Editing an antibody against a Caulobacteraceae endonuclease domain

The surface this antibody covered is a patchwork of helices, short strands and loops, where hydrophobic side chains lie among charged and polar ones. It belongs to an endonuclease domain-containing protein from Caulobacteraceae. Every structure and binding effect described here was predicted by computer, and none was measured.

Target sequence: MPEVLVWQALRGGRLVGRRFRRQHPVGPYILDFYCDELQLAVEIDGHSHDHPDRIAHDQRRTGWLNRQGVQMIRLAARDVLADMDGALGIIRRTVGR

Starting antibody Fv: VH: EVQLVESGGGLVQPGKSLKLSCEASGFVFYAFPMHWVRQAPGRGLESVAYINRDGSTTKYADAVKGRFTVSRDNAKNLLFLQMNILKSEDTAMYYCARLKLKTAYWGQGTMVTVSS VL: DIQMTQSPSSLPASLGDRVTINCQASQDIENALNWYQQKPGKAPKLLIYYASKLKDGVPSRFSGSGSGRDSSFTISSLESEDIGSYYCQQSYSEFRTFGPGTKLEIK

H: and L: mark the antibody's heavy and light chains, each numbered sequentially, and residues without a prefix belong to the target. Each step was compared with the parent sequence, the best design up to that point.

Step 1, H:Arg53Leu + H:Lys100Tyr + L:Ser91Thr, came out far behind in the prediction. In the parent sequence, H:Arg53 hydrogen-bonded to the Gly69 backbone, H:Lys100 to Gln39 and the Gln68 backbone, and the L:Ser91 backbone to Gln68. The variant could not be placed reliably, perhaps because it lacked two long, positively charged hydrogen-bond donors.

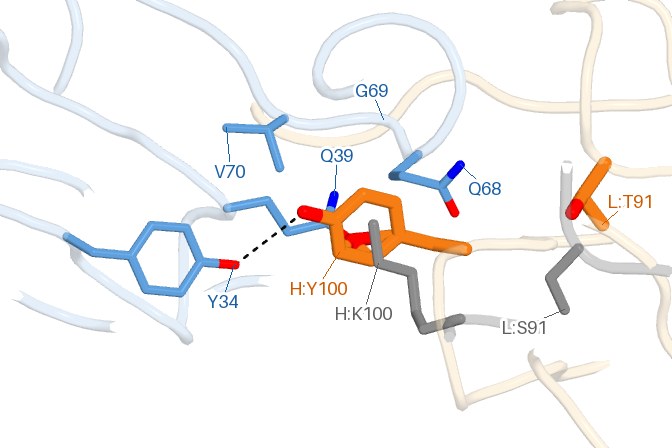
H:Lys100Tyr + L:Ser91Thr near Gln39 and Gln68, with old side chains in gray, new ones in orange and target residues in blue. Each close-up shows one of several predicted models, with close polar atoms joined by dashes; a bond that most other predictions lack is treated as absent in the text.

In step 2, H:Tyr30Ser + H:Ala31Asp + L:Ser91Thr was strongly disfavored by the calculation. In CDR-H1, H:Tyr30 had bonded to the Val95 backbone while H:Ala31 rested against Leu38. No dependable complex emerged, though a carboxylate would plausibly be a poor neighbor for that leucine.

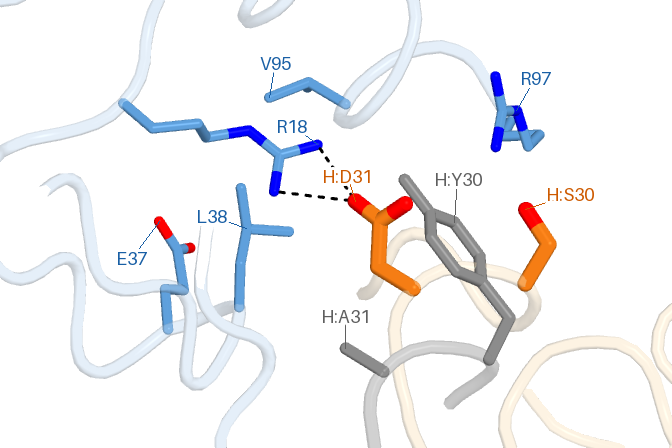
H:Tyr30Ser + H:Ala31Asp beside Glu37, Leu38 and Val95.

Step 3 tried H:Phe32Leu + L:Tyr50Asp + L:Arg96Lys, which was predicted to be highly deleterious. Two rings were removed: H:Phe32 had lain against Glu37 and Gln39, and L:Tyr50 against Gly27 and Pro28. L:Arg96 had only grazed the target. Lost packing may have mattered, but the new arrangement was uncertain.

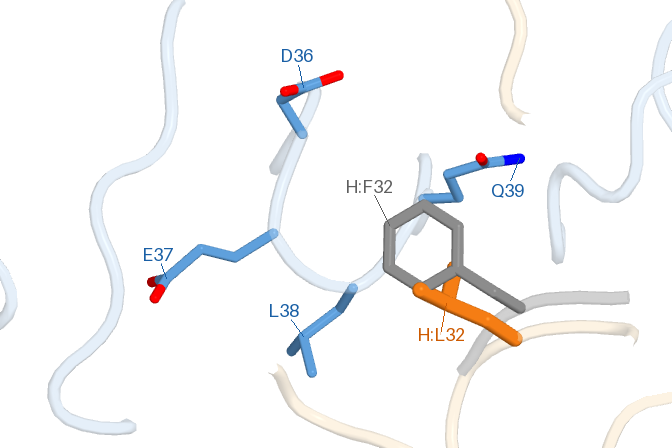
H:Phe32Leu beside the stretch from Asp36 to Gln39.

H:Phe32Leu + L:Tyr50Lys + L:Tyr92Lys, step 4, was computed to be very unfavorable. It removed the same two rings and that of L:Tyr92, whose backbone had bonded to Arg67. A lysine near that arginine could be repelled, though there was no trustworthy structure to confirm it.

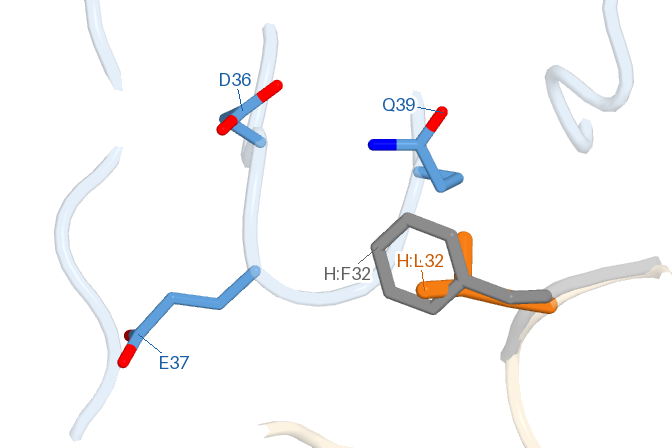
H:Phe32Leu near Glu37 and Gln39, with the variant laid onto the parent sequence's pose.

At step 5, H:Tyr30Val + H:Ala31Tyr + H:Lys100Ser fell far behind in the prediction. Its position on the target was unresolved. Tyrosine may have crowded Leu38 where alanine had fitted, valine lacked the hydroxyl of H:Tyr30, and serine was probably too short for the lysine's bonds to Gln39 and Gln68.

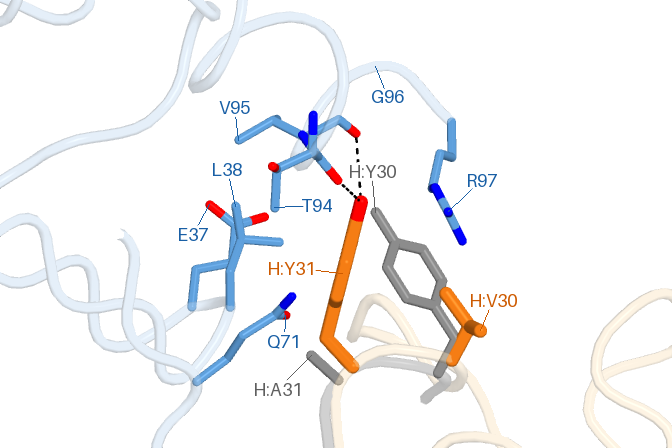
H:Tyr30Val + H:Ala31Tyr around Leu38, Gln71 and Val95.

Step 6 combined H:Lys100His + L:Glu30Ile + L:Tyr92Leu, and the calculation heavily disfavored it. L:Glu30 had only brushed Trp64, and L:Tyr92 had bonded through its backbone. That leaves the loss of the hydrogen-bonding CDR-H3 lysine as a reasonable suspect, although the variant's contacts could not be established.

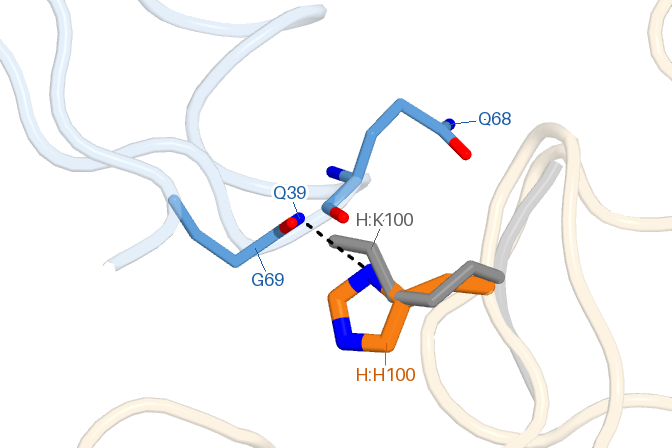
H:Lys100His near Gln39, Gln68 and Gly69.

In step 7, H:Tyr30Trp + H:Phe32Asn + L:Tyr92Trp was predicted to be neutral and was not kept. H:Trp30 traded the Val95 bond for packing on Leu38. L:Trp92 kept the backbone bond and leaned on Trp64 and Arg67, while H:Asn32 hardly reached Glu37 and Gln39. H:Lys100 exchanged its hydrogen bonds for a salt bridge with Asp36. Gains and losses apparently balanced.

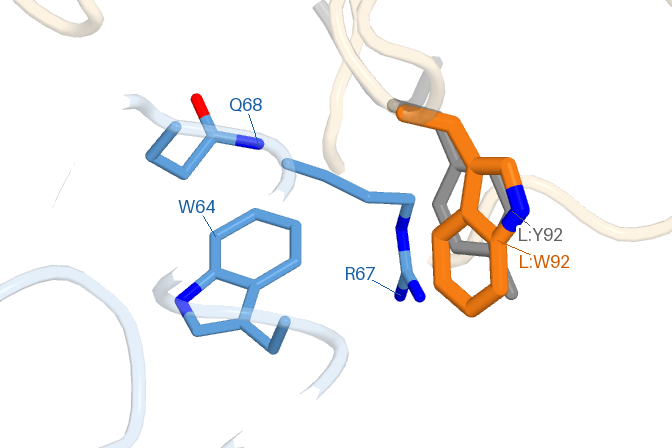
L:Tyr92Trp beside Trp64, Arg67 and Gln68.

Step 8, H:Phe32Leu + H:Leu101Pro + L:Arg96Phe, was computed to be strongly unfavorable. Besides giving up the ring against Glu37 and Gln39, it replaced the leucine that touched Trp64. Proline restricts the backbone and might have distorted CDR-H3, but no reliable binding geometry was found.

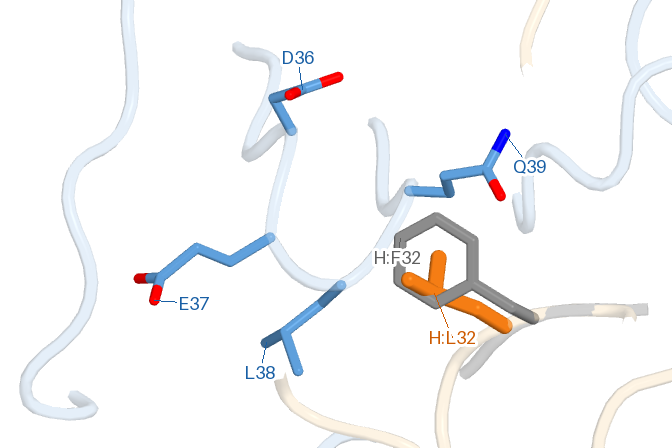
H:Phe32Leu with Glu37, Leu38 and Gln39.

H:Tyr30Gly + H:Phe32His + H:Pro33Gly came out about level in the prediction at step 9, leaving the parent sequence in place. The glycines gave up the Val95 bond and the packing on Gly69. In apparent compensation, H:His32 hydrogen-bonded to Gln39 and the Glu37 backbone, and the H:Ala31 backbone also reached Gln39. H:Lys100 again left its old partners for Asp36.

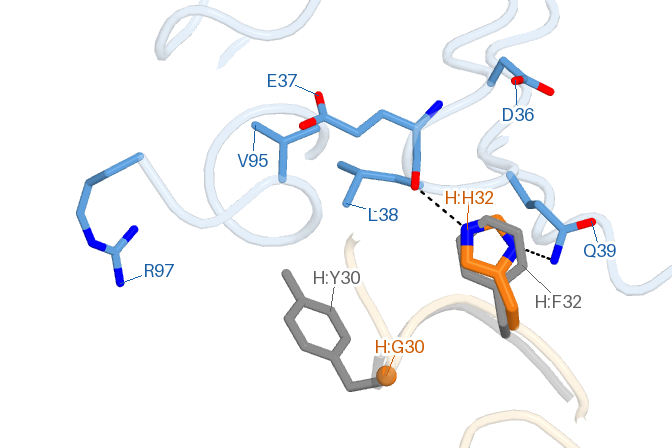
H:Tyr30Gly + H:Phe32His near Glu37, Gln39 and Val95.

Step 10 tried H:Tyr30Trp + H:Lys100Arg + L:Glu94Tyr, which was predicted to be beneficial and became the parent sequence. H:Arg100 let go of Gln68 but kept a bond to Gln39, added one to Tyr34 and formed a salt bridge with Asp36. Lysine had engaged either Gln39 or Asp36, whereas arginine's broad guanidinium group could apparently serve both. H:Trp30 replaced the hydrogen bond with packing against Leu38, Val95 and Arg97, and L:Tyr94 covered Asn66 as well as Arg67. Elsewhere, the H:Ala31 backbone bonded to Gln39, and L:Arg96 to the Arg67 backbone. No single edit can take the credit.

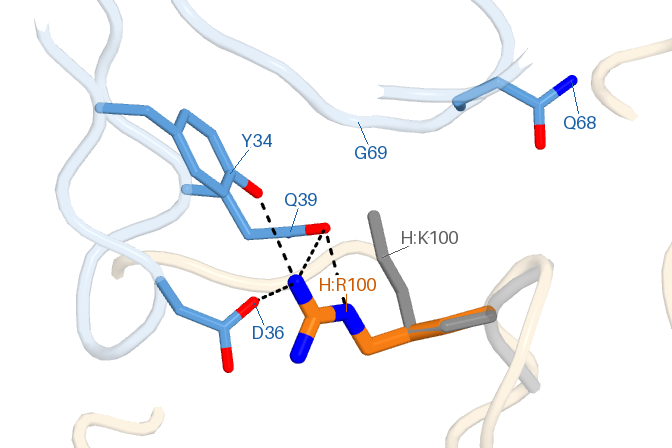
H:Lys100Arg among Tyr34, Asp36, Gln39 and Gln68.

In step 11, H:Pro33Arg + H:Asp54Met + L:Tyr94Leu was sharply disfavored by the calculation. H:Pro33 had sat against Gly69 and L:Tyr94 against Asn66 and Arg67, while H:Asp54 scarcely met Arg97. Arginine may have been too bulky for the proline's place, but the complex was too uncertain to tell.

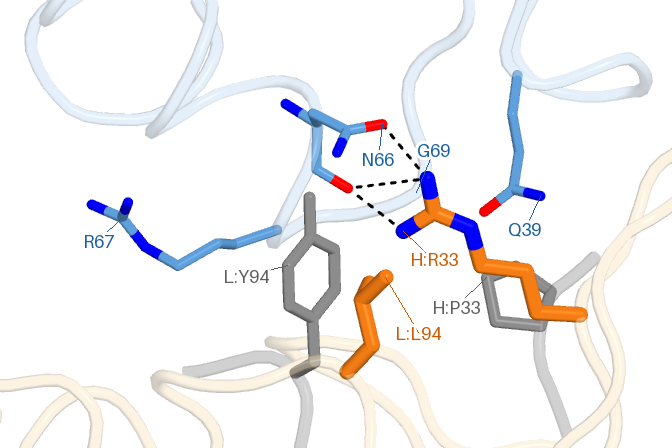
H:Pro33Arg + L:Tyr94Leu near Asn66, Arg67 and Gly69.

Step 12, H:Phe32Arg + H:Arg53Asn + H:Arg100Lys, was predicted to be severely deleterious. It removed the ring beside Glu37, the arginine reaching Gly69 and Gln71, and the arginine linking Tyr34, Asp36 and Gln39. No convincing placement resulted. Earlier designs had docked with H:Lys100, so that reversion alone seems an unlikely explanation.

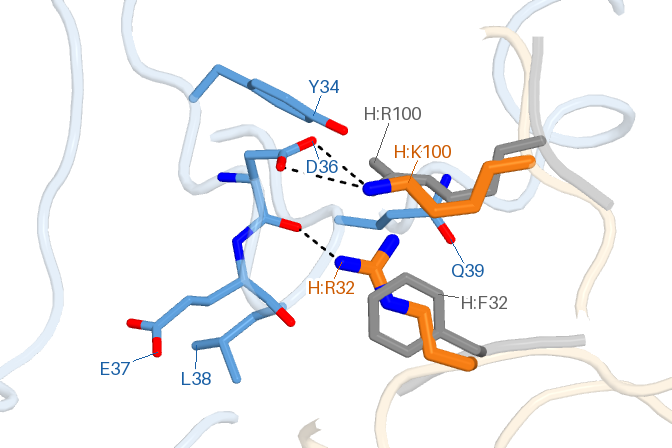
H:Phe32Arg + H:Arg100Lys beside Tyr34, Asp36, Glu37 and Gln39.

At step 13, L:Ala32Asn came out ahead in the prediction and was carried forward. This CDR-L1 alanine had made no lasting contact, whereas the longer, polar asparagine hydrogen-bonded to Trp64. Because the edit stood alone, the gain belongs to it, and the new bond probably outweighed L:Tyr50 losing touch with Gly27.

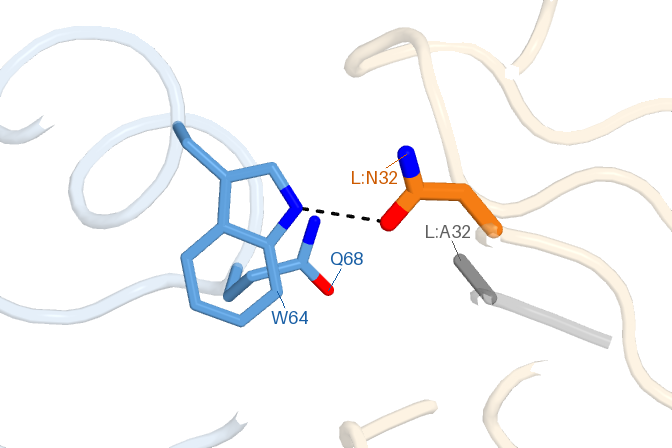
L:Ala32Asn near Trp64 and Gln68.

Step 14 combined H:Pro33Asp + H:Leu101Phe + L:Tyr92Trp, which was computed to be favorable and became the parent sequence. H:Leu101 had touched Val26 and Trp64, and the broader phenylalanine reached Gly27 and Gln68 too. L:Asn32 now also packed against Trp64. H:Asp33 only skimmed Asn66 and Gly69, and L:Trp92 retained the backbone bond to Arg67. Fuller packing around Trp64 is a plausible reason, although the edits were not separated.

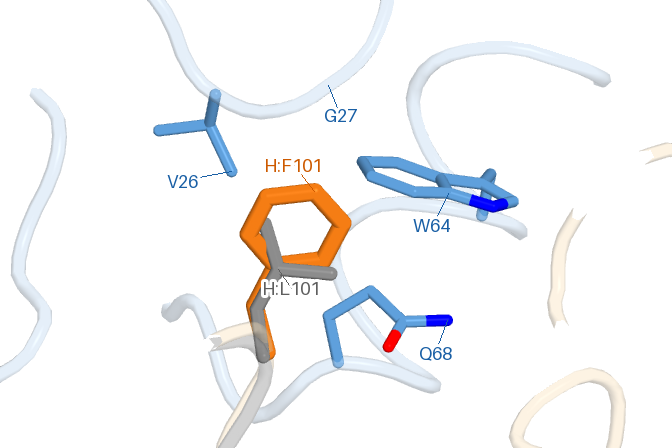
H:Leu101Phe among Val26, Gly27, Trp64 and Gln68.

In step 15, H:Val28Thr + H:Phe32Asn + L:Ser91Thr was predicted to be neutral and was not adopted. H:Thr28 kept valine's packing and added a hydrogen bond to Glu37, H:Asn32 swapped ring packing for a bond to Gln39, and L:Thr91 preserved the backbone bond to Gln68. H:Arg53 gained a bond to the Leu38 backbone but left Gln71, while H:Trp30 lost Val95 and H:Arg100 lost Tyr34. The new bonds seem merely to have offset those losses.

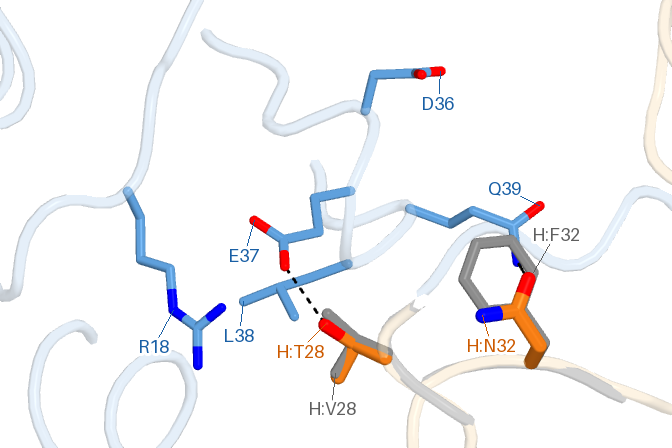
H:Val28Thr + H:Phe32Asn beside Glu37, Leu38 and Gln39.

The best design overall came from step 14. It carried H:Tyr30Trp + H:Pro33Asp + H:Lys100Arg + H:Leu101Phe + L:Ala32Asn + L:Tyr92Trp + L:Glu94Tyr and finished far ahead of the start in the prediction, with a confidently modelled interface.

Final sequence: VH: EVQLVESGGGLVQPGKSLKLSCEASGFVFWAFDMHWVRQAPGRGLESVAYINRDGSTTKYADAVKGRFTVSRDNAKNLLFLQMNILKSEDTAMYYCARLRFKTAYWGQGTMVTVSS VL: DIQMTQSPSSLPASLGDRVTINCQASQDIENNLNWYQQKPGKAPKLLIYYASKLKDGVPSRFSGSGSGRDSSFTISSLESEDIGSYYCQQSWSYFRTFGPGTKLEIK

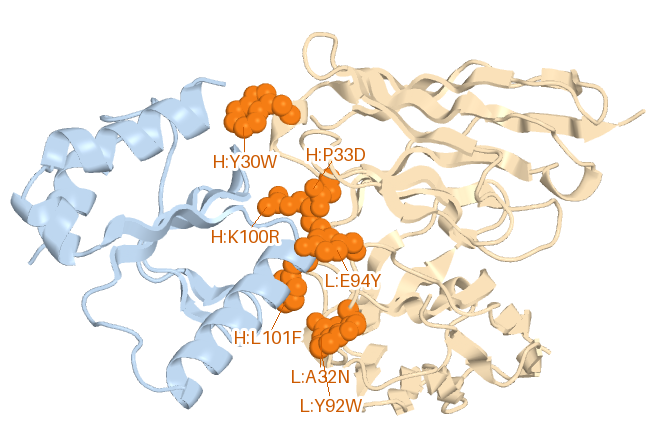
The whole final complex, with the target in pale blue, the antibody in pale orange and side chains that differ from the start as orange spheres.

Against this target, the predictions favored a CDR-H3 pairing polar reach with aromatic packing: H:Arg100 to span Tyr34, Asp36 and Gln39, and H:Phe101 to cover the patch around Val26 and Trp64. A small hydrogen-bonding partner for Trp64, L:Asn32, had the most direct support. The favored designs also placed large rings at H:Trp30, against Leu38 and Val95, and at L:Tyr94, against Asn66 and Arg67. They kept H:Ala31 small, H:Arg53 bonded to Gly69 and the CDR-L3 backbone bonded to Arg67 and Gln68.

The calculation tolerated histidine or asparagine in place of H:Phe32, but disfavored every combination with leucine or arginine there. It also disfavored those that removed the positive charge at H:100, put a charge at L:50, enlarged H:Ala31 or replaced H:Arg53. Those edits always came with others, so they are best avoided as predicted risks whose individual effects remain unknown.